Biochemist: The residue that catches my eye is an asparagine midway along a target strand, where the binder lays a strand of its own alongside. The target is an Asp/Glu/hydantoin racemase from the Terrabacteria group, possibly just one domain of it, and the design is a 63-residue minibinder.

Target sequence: MNQTTRTIGVLHTGAFLTSNFNELFAEILPDYAVANVVDESLIQRTIEAGHLTARTRRRVAQHLFCLEDLGVEALLVTCSSIGPAVDATRPMLEVPALRVDAAMAARAVSIGPRIGVLATLETTLAPTATMIREQATAVGADVTVDERVCEGAYEAVKSGDVERHDLIVSQGLEDLASKVDVVVLSQASMARSAELLESLGNLPPILTSPRLGVEALRDLLTEAP

Starting binder: MSEKNRKDIEEAIKILREQPGRPVFVPASDKQAFLLVNQPSTEEEEKEAAERSIKVLEEYLKQ

Predicted structure:
């Protein structure tokens, strides 16, 4: 990258997500260079522990500091399970740091009070539900959050079995859809299947995080100081 | 994709096959680059993570 290039920093926990975000950045923020770090151990250790550990929070912070030192104008973290580490690190950063799912959570609250959260990993449920409830409180909205895990879907997508992933996710969506005003797909990995999910018909709005997150980043970067 | 970016991706794949725990730099486009890091707890985890990364890089080569 050259000295005059405007740069954003991104932290991923899965190499398989990079192409989708790469396409979104090229479409939405074409004038920016993107410096990415991919560290799959962050999600692996979180899954093994069943929660976000202090050691993993420290590693997230280290990556964010290194990206900041490159001179990035803003940071994006694309994994919902490690999102609370972004919040913990933000007071020590001089640039904005966004959790990819924050804009999606705000949008869900604006749509209606009964919000479903559909995940492929248990470790995303509490961080996502907490974020939604915090957004609701911030705007004075009263919401209920119905949380569901699509067992087996994460392993399917990690192994490349996209068809099995989409089937499991669609089954979970059908179970949840009649009970809520909006469904949030809590993991960025679920966004590739959103198009097929829309074909189910007679469903509440279904929100995904990657496009909304990158658009929020664009809005932040184009906002006057 | 530029010829330089293609060659850099091919080199990253070679590194991941030969030294699966080594951090690799991957230029995805003129404006997007990746640093792939790995802090595995076992050699088997290291190999599995490298295999997932290789699969993704092979998809980039198809563009």
């Amino acid at each position: 990258m050259n000295q005059t290039t405007r740069t954003i920093g991104v932290l991923h926990t899965g190499a398989f997500l990079t192409s989708n975000f790469n396409e979104l950045f090229a479409e939405i923020l074409p004038d920016y260079a993107v410096a990415n770090v991919v560290d799959e151990s962050l999600i692996q250790r979180t899954i093994e522990a069943g929660h976000l550990t202090a050691r993993t929070r420290r590693r997230v912070a280290q990556h964010l500091f290194c990206l900041e030192d490159l001179g990035v104008e803003a940071l994006l973290v694309t994994c919902s399970s490690i999102g609370p580490a972004v919040d913990a690190t933000r007071p020590m950063l001089e640039v904005p740091a966004l959790r990819v799912d924050a804009a999606m959570a705000a949008r869900a609250v604006s749509i209606g009070p009964r919000i479903g959260v559909l995940a492929t990993l248990e470790t995303t449920l509490a961080p996502t539900a907490t974020m939604i409830r915090e957004q609701a409180t911030a705007v004075g909205a009263d919401v209920t959050v119905d949380e569901r895990v699509c067992e087996g879907a994460y392993e399917a997508v990690k192994s490349g079995d996209v068809e099995r992933h989409d089937l499991i996710v669609s089954q979970g969506l059908e179970d949840l859809a009649s009970k809520v005003d909006v469904v949030v797909l809590s993991q960025a990995s679920m966004a590739r299947s959103a198009e097929l999910l829309e074909s189910l018909g007679n469903l509440p709005p279904i929100l995904t995080s990657p496009r909304l997150g990158v658009e929020a980043l664009r809005d932040l970067l184009t906002e006057a100081p | 994709m530029s010829e330089k970016n293609r060659k850099d991706i091919e080199e990253a794949i070679k590194i991941l096959r030969e030294q699966p725990g080594r951090p690799v730099f991957v230029p995805a486009s003129d404006k997007q680059a990746f640093l792939l890091v790995n802090q595995p707890s076992t050699e088997e985890e290291e190999k599995e993570a490298a295999e997932r990364s290789i699969k993704v890089l092979e998809e980039y080569l198809k563009q």

Structural biologist: That is target N36. The binder's second strand pairs with target V34 through V38, while its second helix faces the target helices carrying T18 and R45. All the structures and outcomes here are computed, and none has been confirmed by experiment.

Biochemist: The starting design is our first incumbent, the best so far. Would A33P in the binder help or hurt the interaction?

Structural biologist: Hurt, by the prediction. Binder A33 sits in the pairing strand and makes backbone hydrogen bonds with target V34 and N36. With proline, the candidate has no reliable docked arrangement, so its contacts can't be read. Proline lacks a backbone NH, which plausibly upsets the pairing.

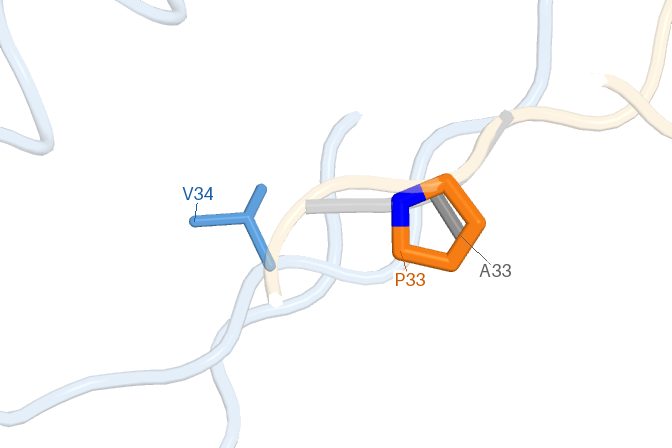
Binder mutation A33P beside target V34, with the old side chain in gray, the new one in orange and target residues in blue. The close-ups each come from a single predicted structure, whose polar contacts are dashed; the text follows the consensus of the predictions, so the two can differ.

Biochemist: What would you anticipate from E45K, in the binder's second helix?

Structural biologist: Essentially no change in predicted binding. The glutamate forms a salt bridge with target R45 but lies near the like charge of target E48. Lysine bridges to E48 instead, and binder P40 and S41 gain hydrogen bonds to target R45 and E48, respectively. One charge pair seems to substitute for another, and the incumbent stays.

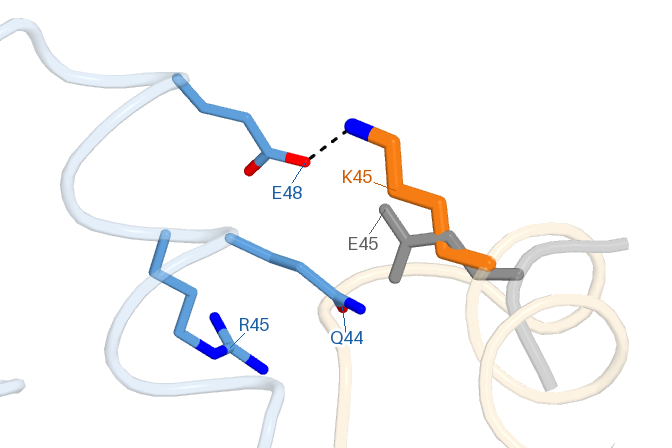
Binder mutation E45K with target Q44, R45 and E48.

Biochemist: True or false: A49S strengthens binding.

Structural biologist: True, predicted binding improves. The alanine, in the same binder helix, only grazes target E40. Serine adds a hydroxyl that hydrogen-bonds to it, probably satisfying the carboxylate with very little added bulk. This candidate becomes the incumbent.

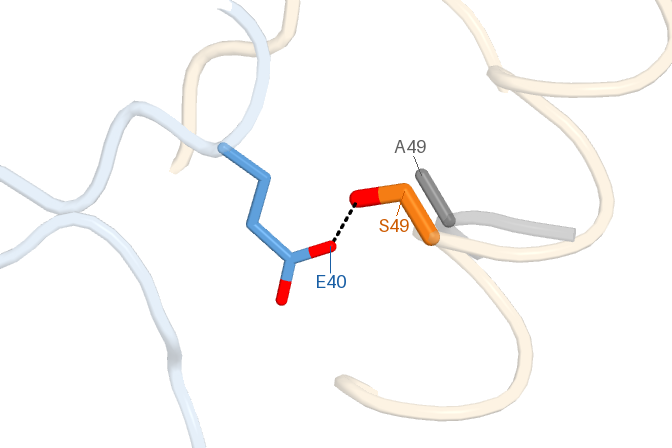
Binder mutation A49S with target E40.

Biochemist: With S49 in place, where does an A33P candidate stand against the incumbent?

Structural biologist: Behind it, as modelled. This time the contacts can be read: proline keeps the backbone bonding to target N36 but loses the bond with target V34. That fits a missing NH at the edge of the sheet. Alanine stays.

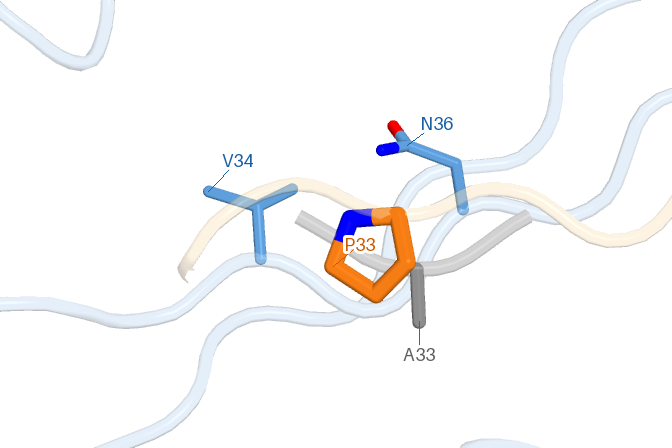
Binder mutation A33P with target V34 and N36.

Biochemist: Does P40Y reduce the binder's hold on the target?

Structural biologist: No, the predicted hold becomes firmer. The proline, in the loop after the binder's pairing strand, just brushes target S41 and R45. Tyrosine rests against target R59, and its backbone hydrogen-bonds to target R45. Binder Q32 also gains a hydrogen bond to target N36. Aromatic rings lie well against arginine, which may contribute, though freeing the loop from proline could matter too. Y40 is carried forward with S49.

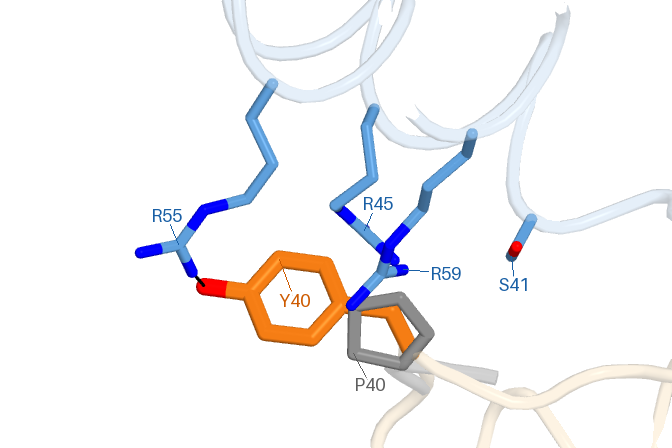
Binder mutation P40Y with target S41, R45, R55 and R59.

Biochemist: Would Y60D help or hurt?

Structural biologist: It is predicted to hurt badly. Near the end of the binder's second helix, Y60 hydrogen-bonds to target T18, N22 and the backbone of S19, and leans on S19 as well. Aspartate keeps no stable contact, and binder Q32 trades its bond to target N36 for one to the backbone of target N22. Aspartate is probably too short to reach, and it offers no ring for packing. We keep the tyrosine.

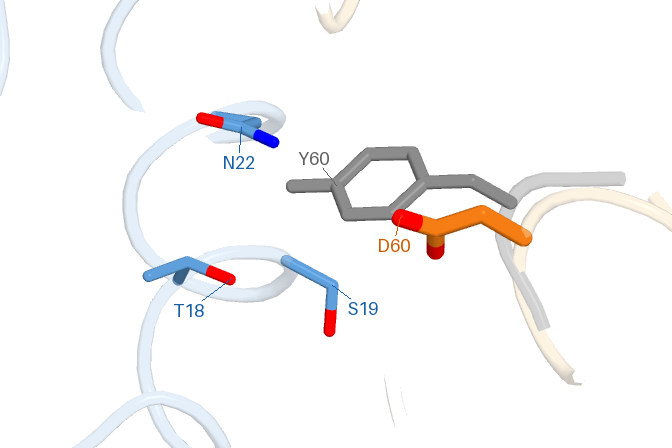
Binder mutation Y60D with target T18, S19 and N22.

Biochemist: What do you expect from Q32F?

Structural biologist: An improvement in computed binding. The glutamine, in the binder's pairing strand, touches target N22 and V34 and hydrogen-bonds to target N36. Phenylalanine gives up that bond but nestles among target T18, F21, N22, V34 and N36. Binder F34 also reaches target V38, while binder Y60 loses its bond to target N22. I infer that this partly greasy patch between helix and strand prefers a nonpolar side chain. The incumbent now carries F32, Y40 and S49.

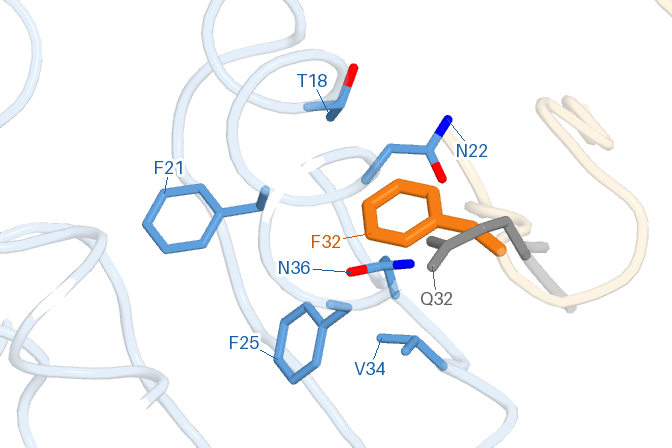
Binder mutation Q32F with target T18, F21, N22, F25, V34 and N36.

Biochemist: True or false: E45G tightens the interaction.

Structural biologist: False; predicted binding gets much weaker. The glutamate lies against target Q44 and pairs with target R45, whereas glycine holds on to nothing. The binder's loop shifts too: Y40 loses target R45 and R59 while picking up Q44, and binder N38 loses its bond to the backbone of target S41. Having no charge partner probably costs something, and glycine may also loosen the helix. The mutation is dropped.

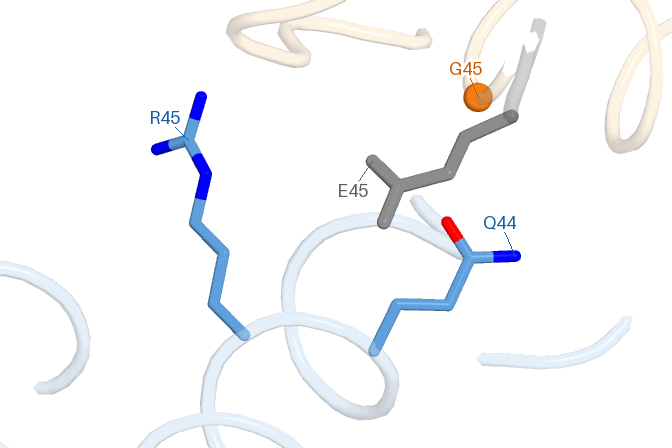
Binder mutation E45G with target Q44 and R45.

Biochemist: Where does Q39A stand relative to the incumbent?

Structural biologist: Level with it in the prediction. In the starting design this loop glutamine hydrogen-bonds to target R59, but in the incumbent it only skims target D39, S41 and H63. Alanine still skims D39 and S41, so there seems to be little to lose. The incumbent is unchanged.

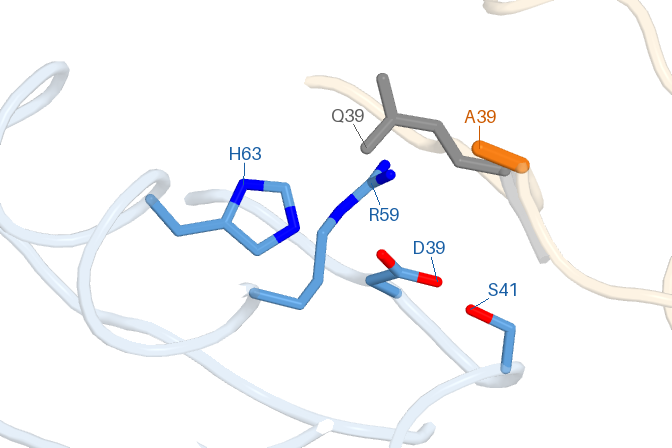
Binder mutation Q39A with target D39, S41, R59 and H63.

Biochemist: Does F32V weaken the hold?

Structural biologist: No, the modelled hold is about the same. Of the ring's partners, valine keeps only target N22. Binder F34, N38 and V56 lose contacts with target V38, S41 and F16, respectively, while binder K31 gains target A33 and binder L35 gains target V37. The contacts don't readily explain the tie, but it suggests that a smaller nonpolar side chain can serve here. F32 remains in the incumbent.

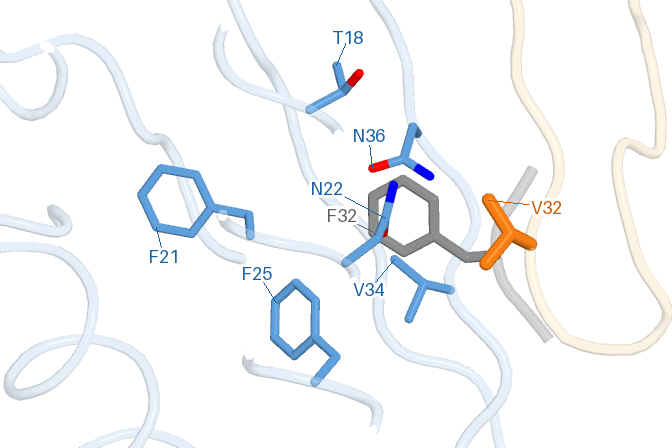
Binder mutation F32V with target T18, F21, N22, F25, V34 and N36.

Biochemist: Would Q39V help or hurt?

Structural biologist: Neither, really, as computed. Like alanine, valine makes only glancing contact with target D39 and S41. Binder N38 loses its bond to the backbone of target S41 at no evident cost. Position 39 looks tolerant, and the glutamine stays.

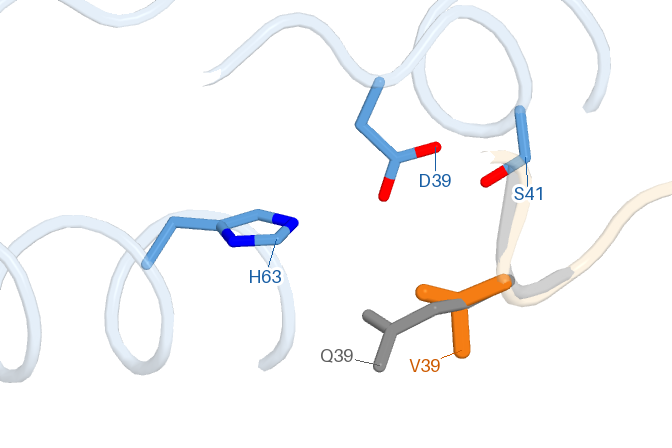
Binder mutation Q39V with target D39, S41 and H63.

Biochemist: What outcome would you anticipate for V56R?

Structural biologist: A steep decline in predicted binding. The valine, on the binder's second helix, sits against target A15 and F16. Arginine keeps A15 and adds a hydrogen bond to target S19, but loses F16, and binder F32 comes away from target T18, F21 and N36. A long, charged side chain probably fits this nonpolar spot poorly and disturbs the neighboring packing. Valine is retained.

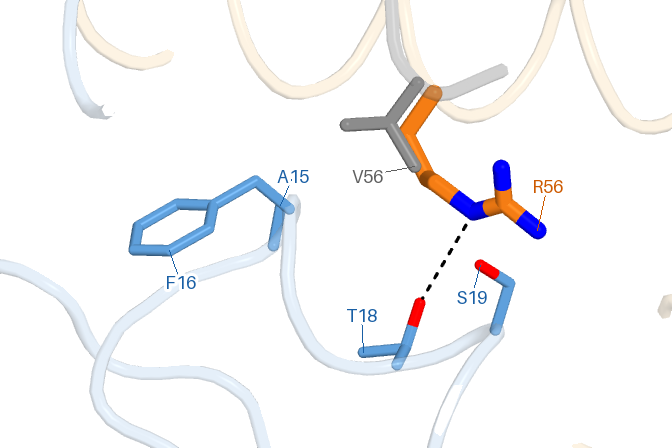
Binder mutation V56R with target A15, F16, T18 and S19.

Biochemist: True or false: E45Q improves binding.

Structural biologist: False; binding is predicted to weaken. Glutamine loses the salt bridge with target R45 and the contact with target Q44. It hydrogen-bonds to target E48 instead, and binder Q39 gains a bond to target R59, but these apparently don't compensate. Lysine, which holds level in the starting design, also makes a salt bridge, while glutamine and glycine cannot. That points to charge pairing as the useful feature, and E45 stays.

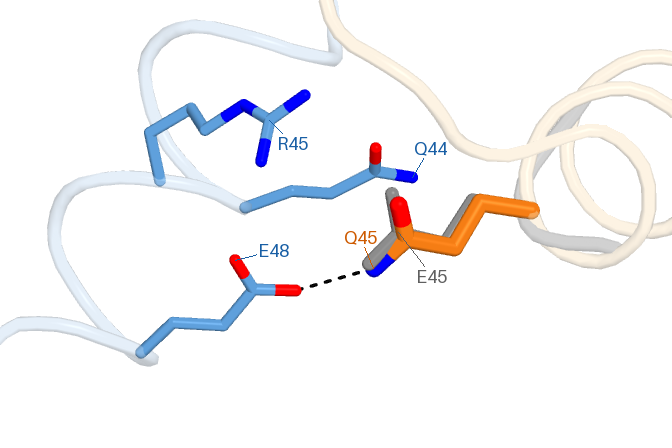
Binder mutation E45Q with target Q44, R45 and E48.

Biochemist: Where does A33P stand now that the incumbent has F32 and Y40 as well?

Structural biologist: Far behind, according to the prediction. Proline again keeps the backbone bonding to target N36 and loses it with target V34. Its binder neighbor F32 also leaves target T18, F21 and N36 and touches target A26. The disturbed pairing likely displaces that ring, so we keep alanine.

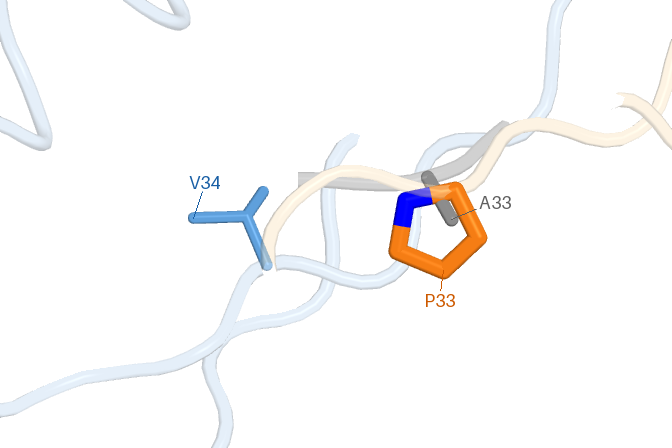
Binder mutation A33P with target V34.

Biochemist: Does F34Q reduce the hold?

Structural biologist: Yes, the predicted hold is greatly reduced. From the binder's pairing strand, F34 covers target T18, N36 and V38. Glutamine still touches T18 and N36 but loses V38, and binder F32 again slips off target T18, F21 and N36. The ring at 34 probably both buries target surface and supports the surrounding packing, which a flexible polar side chain does poorly. The incumbent stands.

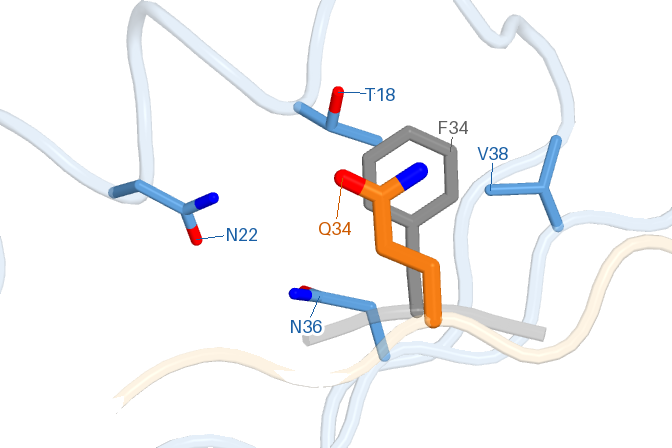
Binder mutation F34Q with target T18, N22, N36 and V38.

Biochemist: Which design comes out best overall?

Structural biologist: The one combining Q32F, P40Y and A49S. It is predicted to bind far better than the starting design, and its interface is modelled with confidence.

Final binder: MSEKNRKDIEEAIKILREQPGRPVFVPASDKFAFLLVNQYSTEEEEKESAERSIKVLEEYLKQ

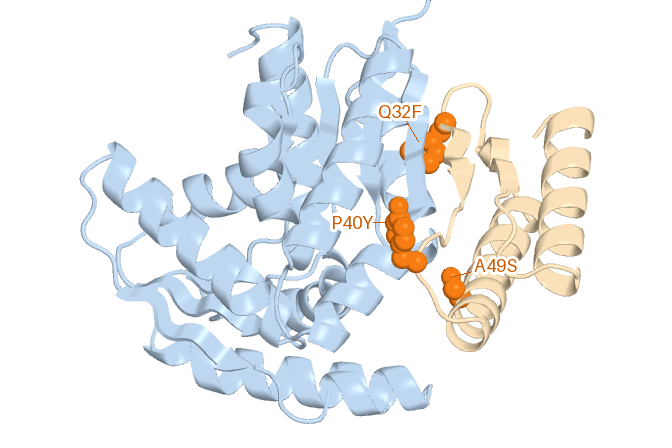
The whole final complex, with the target in pale blue, the binder in pale orange and the side chains that differ from the start as orange spheres.

Biochemist: So what does this target want from a binder?

Structural biologist: The predictions favor an unbroken backbone pairing of binder residues 31 to 37 with target V34, N36 and V38. Around it, they favor a nonpolar side chain at binder position 32, where phenylalanine and valine perform alike, phenylalanine at 34, and a compact nonpolar residue at 56 against target A15 and F16. Tyrosine at 60 supplies both packing and hydrogen bonds at target T18 and S19.

On the charged side of the site, they favor tyrosine at binder position 40 against target R59, and serine at 49 bonding to target E40. Binder R52 also pairs with that glutamate, though no candidate tests it. Position 45 does best with a salt bridge, through glutamate to target R45 or, in the starting design, lysine to target E48. Position 39 accepts glutamine, alanine or valine. The binder substitutions to avoid, on these predictions, are proline at 33, glutamine at 34, glycine or glutamine at 45, arginine at 56 and aspartate at 60.